# Reviewing a minibinder against a UBX domain-containing protein

The surface covered by the starting binder was a set of exposed β-strands on a UBX domain-containing protein from Actinomycetes, with a loop on one side and a helix on the other. It mixed hydrophobic side chains with charged ones and offered backbone groups for strand pairing. All structures and binding effects described here were predicted by computation, not measured in a laboratory.

Target sequence: MTAGEHTSTTVTEIDLIEVDETVGHDERERRRARSYTVEVRTPAGFEALFRVHPDELVEKLATQAERHFVNKGELAPGNYRLELLKDGTTVPLTPSATLRDSGVTAGAVCALVVADPQVDG

Starting binder, 79 residues: SEGEVDGDEGAAGIDLLDDEEFEEDLNFIIRRLLEAGPRLSVLSEATQRRMARRAARRSPALARRFRRALAIQRAKRAQ

Predicted starting complex, target first:
Amino acid sequence: MTAGEHTSTTVTEIDLIEVDETVGHDERERRRARSYTVEVRTPAGFEALFRVHPDELVEKLATQAERHFVNKGELAPGNYRLELLKDGTTVPLTPSATLRDSGVTAGAVCALVVADPQVDG
Amino acid sequence: SEGEVDGDEGAAGIDLLDDEEFEEDLNFIIRRLLEAGPRLSVLSEATQRRMARRAARRSPALARRFRRALAIQRAKRAQ
């Protein structure tokens, strides 16, 4: 009974992360030229792939990932930060740093965690 | 700085990573499709087709690996 599977098959699951809406058309085109794929995970284990640019800020990816998962009902709205999964450990990322400076390169896997302004170390 | 050809391809469909970077990026996606559970969010169908076409320009084998990984992921989601 597969004939009924013709409805909506997919929704865009990976978005290109844009730095700023005020950025002009030319700058947006240059950023897309160097985009690559990373993975982000939620605390509950949901996963998604994102198209990013190395000059994007960590906080922008965190915000876009949160929005994506929240819209799918996979994450509660909140204040999140990213950690980079590297060699079996996690490294907290600085929100105002670029993805490049944070070591978030092609194929990187990051995790969203609840941001704790009191004890964030 | 070079006169690179950015043509009439859609901006979202053009990833001007060099060939090595593109292949690494695609291999990562392939690995994730094969290893992940059925809840992995994946690329839109339009993006999948564009990446498969770019993969085929690199090699037919790469395109086949990508398409196979996509088929496996779809089968997981159908369960």

The binder's first helix lay across the target's strands. Its D25 hydrogen-bonded to target T37 and formed a salt bridge with target R51, its F28 and I29 rested on T37, and its R32 paired with target E39 and E47. Binder R39, L40 and S41 ran alongside target F46 to A48, while binder L16 and L17 touched the target loop at A33 and R34.

Each mutant was compared with its parent, the best design at that point.

## I29L and R32Q

The I29L, R32Q mutant was predicted to be a worse binder than the parent. It could not be placed reliably on the target, so its contacts were unknown. Binder I29 had rested on target T37, and binder R32 had bridged target E39 and E47. Neutral glutamine cannot form those salt bridges, a plausible cost, although either swap could have contributed.

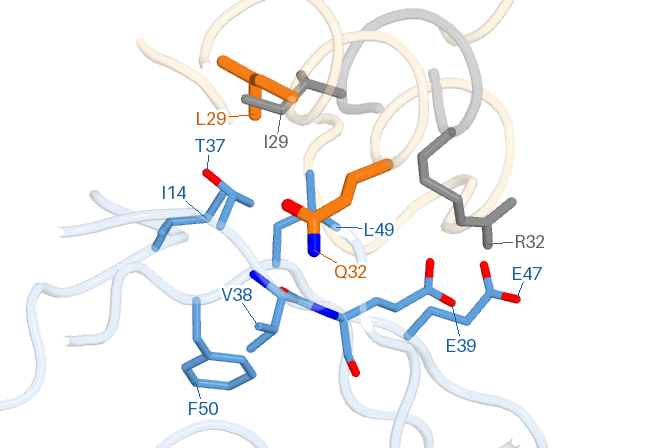
R32Q and I29L on the parent's pose near target T37, E39 and E47, with old side chains gray, new ones orange and target residues blue. Here and below, any dashes link polar atoms that lie close in one sampled model; the text goes by what most predictions agree on, which may be fewer bonds.

## L17V and D25Y

Modelling placed L17V with D25Y below the parent, with no dependable bound arrangement. Binder L17 had leaned on target R34, while binder D25 had engaged target Y36, T37 and R51. A bulky, uncharged tyrosine probably could not replace the compact carboxylate, and the shorter valine may have added to the loss.

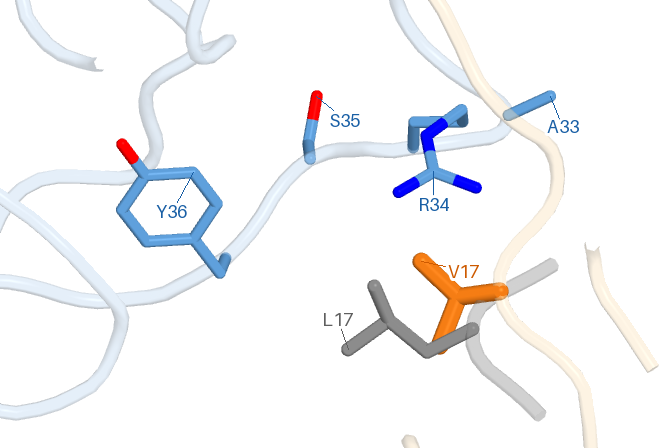
L17V on the parent's pose, beside target A33, R34, S35 and Y36.

## F28S and L40Y

Built into the parent, F28S and L40Y loosened predicted binding. No trustworthy complex emerged. Binder F28 had covered target T37 and G107, and binder L40 had lain against target E47. Serine removed a broad hydrophobic face at one site while tyrosine added bulk at the other, and either might have spoiled the fit.

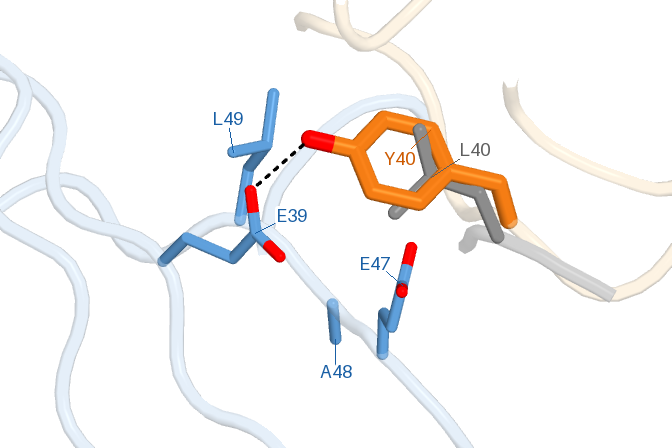
L40Y with target E39, E47, A48 and L49.

## G7M and L16D

The G7M, L16D mutant was predicted to be a far stronger binder, and it became the parent. Neither glycine nor methionine at binder position 7 held a steady contact, and D16 only grazed target A33, where leucine had packed. The binder shifted, bringing its L43 onto target L49. The contacts of the swapped residues did not explain so large a gain.

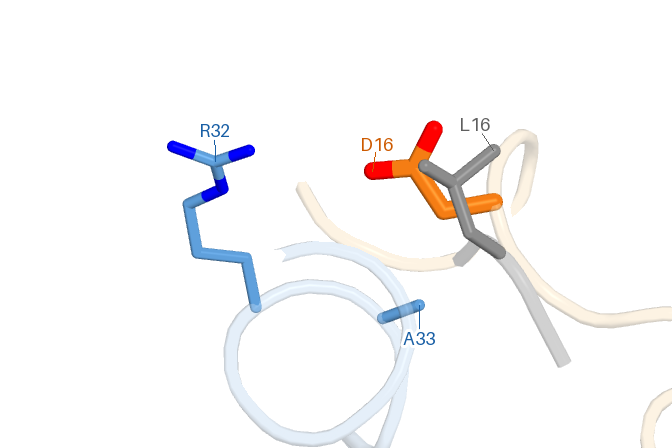
L16D near target R32 and A33, with the old binder laid onto the new pose.

## R32D and L40N

Here R32D with L40N sharply lowered predicted binding and left the binder's placement uncertain. Binder R32 had paired with target E39 and E47, so aspartate would be expected to meet repulsion there. Binder L40 had packed along target E47, A48 and L49, a role for which polar asparagine seemed poorly suited.

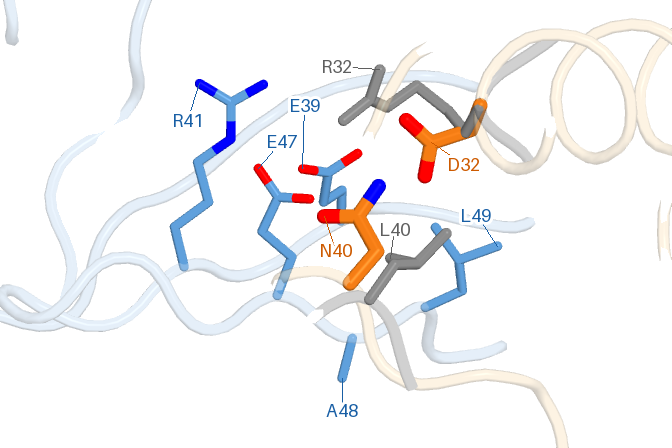
R32D and L40N on the parent's pose, with target E39, R41, E47, A48 and L49.

## E2M and S41T

The E2M, S41T mutant looked like a worse binder than the parent in the prediction. Binder position 2 had no lasting contact before or after. T41 kept serine's bonds to target E47 and H68 and added others to target L49 and K72. However, the binder moved, and its R39 lost a backbone bond to target E47 while its E21 gained a salt bridge with target R34. The branched threonine may have disturbed the strand, but the contacts gave no clear explanation.

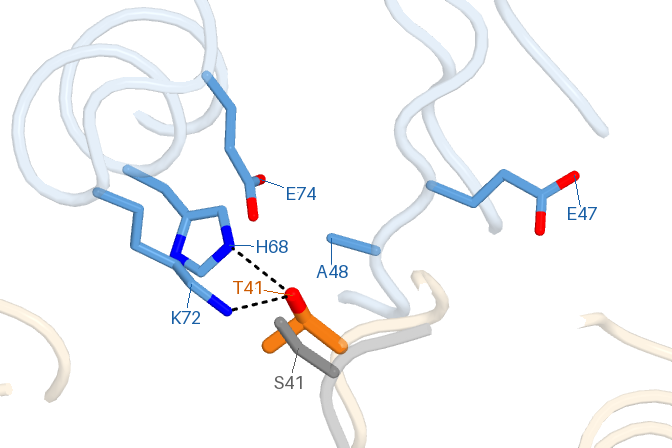
S41T near target E47, A48, H68 and K72, with the old binder laid onto the new pose.

## E2L and I29L

Computation placed E2L with I29L far below the parent. Binder position 2 again held no steady contact. Binder I29 had touched both target T37 and L49, whereas leucine kept only L49, and in the shifted complex binder R32 came off L49. With the earlier I29L mutant, this suggested that isoleucine's shape mattered, though the swap was never tested alone.

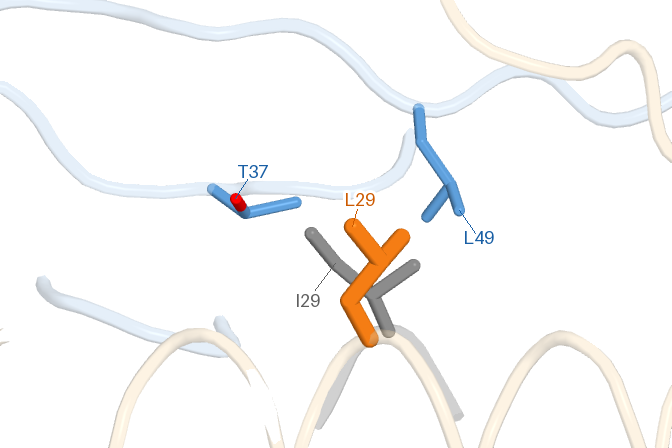
I29L with target T37 and L49.

## F28H and S41R

Introduced together, F28H and S41R greatly loosened modelled binding, and no reliable pose was found. Histidine offered a smaller, more polar ring where binder F28 had covered target T37, V38 and G107. Arginine may have crowded the spot where the small binder S41 had fitted against target A48 and H68.

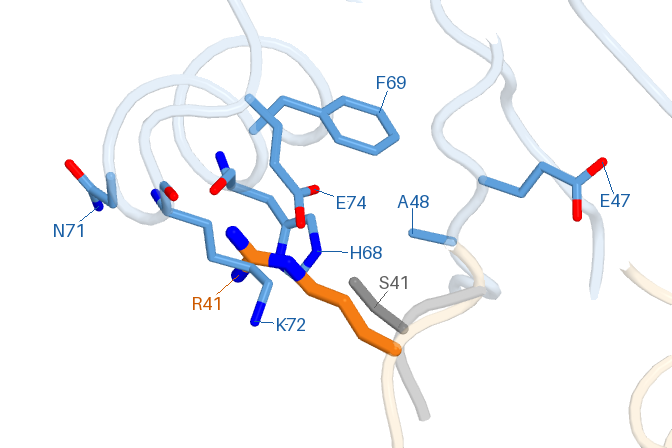
S41R on the parent's pose, among target E47, A48, H68, K72 and E74.

## G13D and L43F

The G13D, L43F mutant was a stronger binder by prediction, and both swaps were carried forward. Binder L43 had touched only target L49, while the larger phenylalanine spread over L49, F50 and R51. Binder D13, like the glycine before it, only brushed the target around S35.

The pose also changed. Binder R32 left target L49, and binder M7 settled on target F50 and H68 with a backbone bond to target R51. The wider hydrophobic coverage plausibly accounted for the gain.

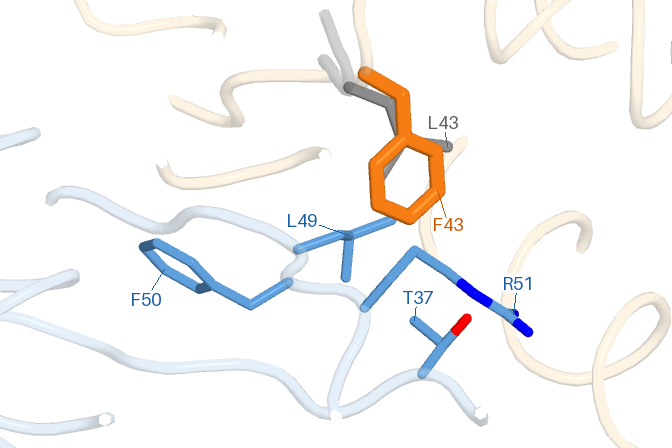
L43F with target T37, L49, F50 and R51.

## R32D and F43V

Here R32D with F43V lowered computed binding steeply, leaving no credible complex to inspect. Aspartate again replaced the binder's positive partner for target E39 and E47. Valine was probably also too short to span target L49, F50 and R51 as binder F43 had done.

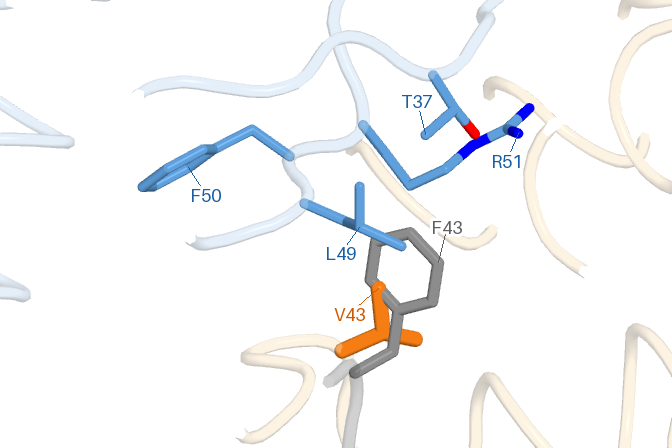
F43V on the parent's pose, facing target T37, L49, F50 and R51.

## M7G and I14F

The M7G, I14F mutant looked like a far worse binder in the model. Glycine at binder position 7 lost the packing on target F50 and H68 and the backbone bond to target R51. Binder position 14 only skimmed R51 with either side chain. As the pose moved, binder E9 lost target K60 and Q64, and binder G10 lost target S35. The likeliest reading was that M7 had come to anchor this loop.

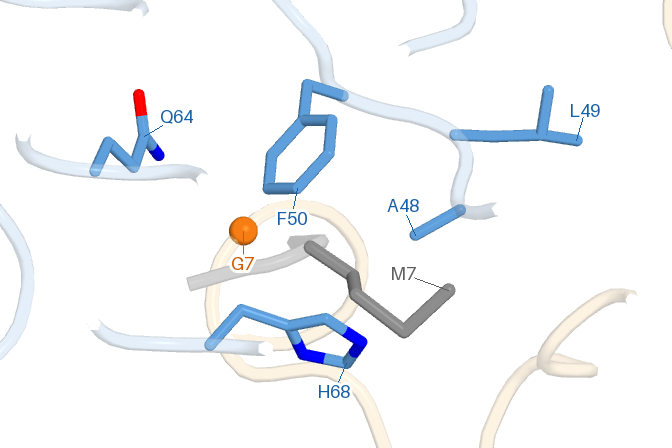
M7G with target A48, L49, F50, Q64 and H68.

## D6T and M7L

The prediction put D6T with M7L about level with the parent, which was retained. Binder T6 still touched target Q64 but lacked aspartate's salt bridge to target R67. Binder L7 reproduced methionine's contacts with target F50, H68 and R51. Leucine thus appeared an adequate anchor and the salt bridge dispensable, although opposing effects could have cancelled.

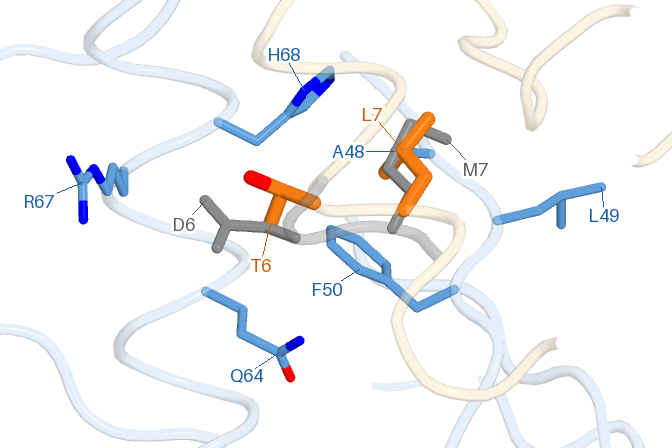
M7L and D6T with target F50, Q64, R67 and H68.

## D25N and L40V

Placed in the parent, D25N and L40V severely weakened predicted binding, and the binder had no well-defined position. Asparagine can still form hydrogen bonds but lacks the charge with which binder D25 had paired with target R51. Valine has less reach than binder L40, which had lain along target E47 to L49. Either of these seemingly conservative swaps could have been responsible.

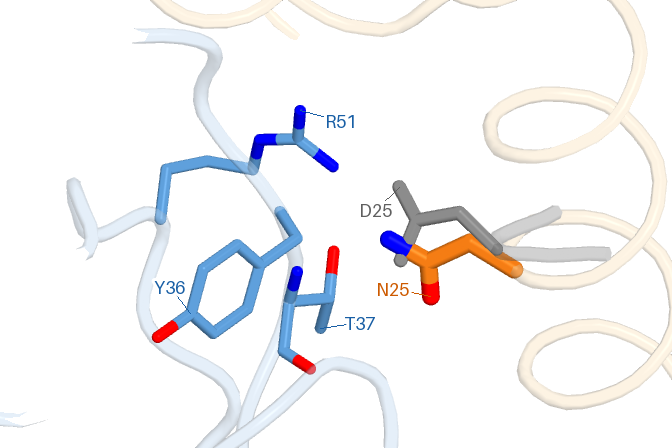
D25N on the parent's pose, with target Y36, T37 and R51.

## E9M and E21M

The E9M, E21M mutant was computed to be a stronger binder and became the parent. Binder E9 had made polar contacts with target K60 and Q64. Methionine instead packed among target V52, K60, L61 and Q64, and its backbone bonded to target R51. Binder M21 gave up glutamate's salt bridge with target R34 and found no steady partner. Binder F43 left target F50 but gained a backbone bond to target L49. Filling the hydrophobic recess at binder position 9 seemed to outweigh the lost charge pairs.

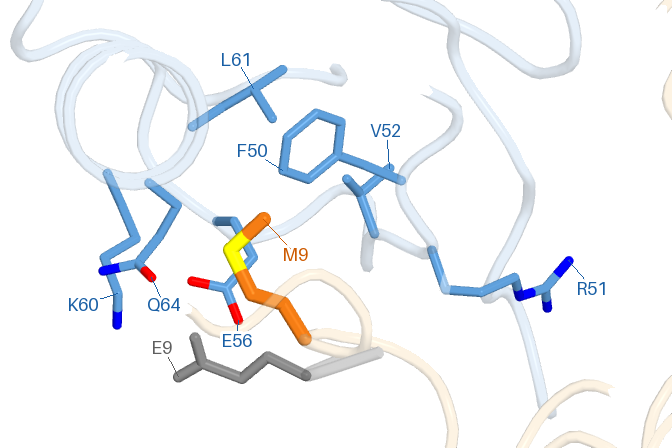
E9M with target R51, V52, K60, L61 and Q64.

## M7L and S41Q

Here M7L with S41Q lowered predicted binding. Binder L7 again kept methionine's contacts. Binder Q41 retained backbone pairing with target E47 and L49 but lost serine's hydrogen bond to target H68, packing against it instead. On either side, binder R39 and F43 lost backbone bonds to the target. Because M7L had been tolerated alongside D6T, the longer glutamine was the likelier cause.

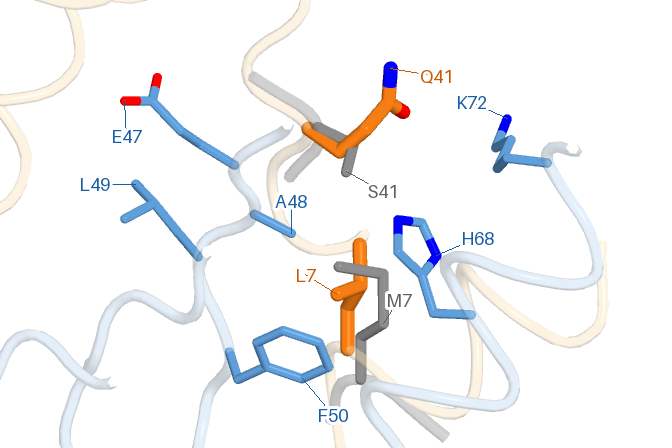
S41Q and M7L with target E47, A48, L49, F50 and H68.

## D25E and F43P

The D25E, F43P mutant was predicted to be a far worse binder than the parent. Binder E25 kept a hydrogen bond to target T37 and the salt bridge with target R51, but lost the bond to T37's backbone and the packing on Y36 and T37. Proline, which has no backbone NH to donate, lost binder F43's hold on target L49 and R51. The binder shifted, and its M7 and M9 lost their backbone bonds to R51. Both swaps plausibly did harm.

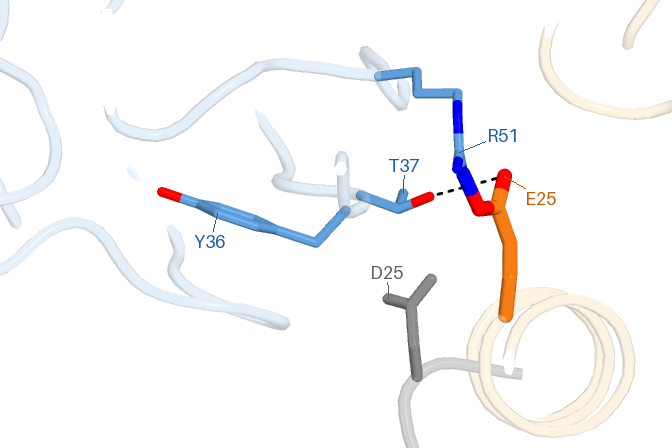
D25E with target Y36, T37 and R51.

## The resulting design and what the target wanted

The best design was the E9M, E21M mutant, which also carried G7M, G13D, L16D and L43F. It was predicted to bind far better than the start, with a confidently modelled interface.

Final binder: SEGEVDMDMGAADIDDLDDEMFEEDLNFIIRRLLEAGPRLSVFSEATQRRMARRAARRSPALARRFRRALAIQRAKRAQ

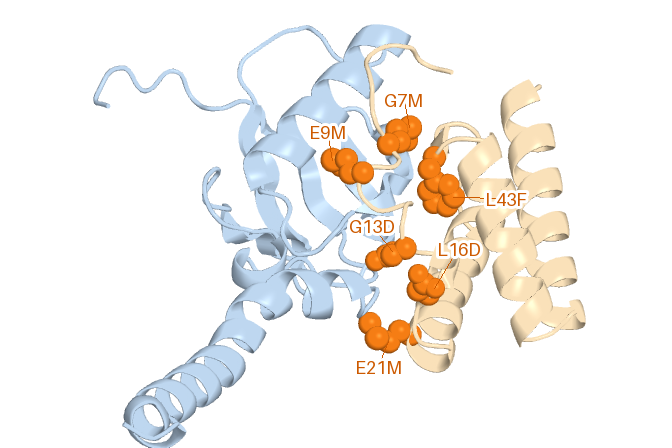
The whole final complex, with the target pale blue, the binder pale orange and side chains that differ from the start as orange spheres.

The predictions favored a binder that held this surface in three places, though the paired swaps made each residue's role an inference. On the binder's first helix, they favored aspartate at 25 for target T37 and R51, phenylalanine at 28 and isoleucine at 29 over T37, and arginine at 32 for target E39 and E47.

Along the binder's short strand and just past it, they favored backbone pairing with target E47 and L49. This went with leucine at 40, a small serine at 41 bonded to target H68, and an aromatic ring at 43 over target L49 and R51.

In the binder's N-terminal loop, they favored hydrophobic anchors: methionine or leucine at 7 against target F50 and H68, and methionine at 9 beside target V52 and L61. Binder D13 ended up hydrogen-bonded to target R34 and S35, while salt bridges from binder positions 6, 9 and 21 appeared expendable.

The predictions argued against an acid at binder position 32, replacements for D25 or L40, smaller polar residues at 28, leucine at 29, larger side chains at 41, valine or proline at 43, and glycine at 7.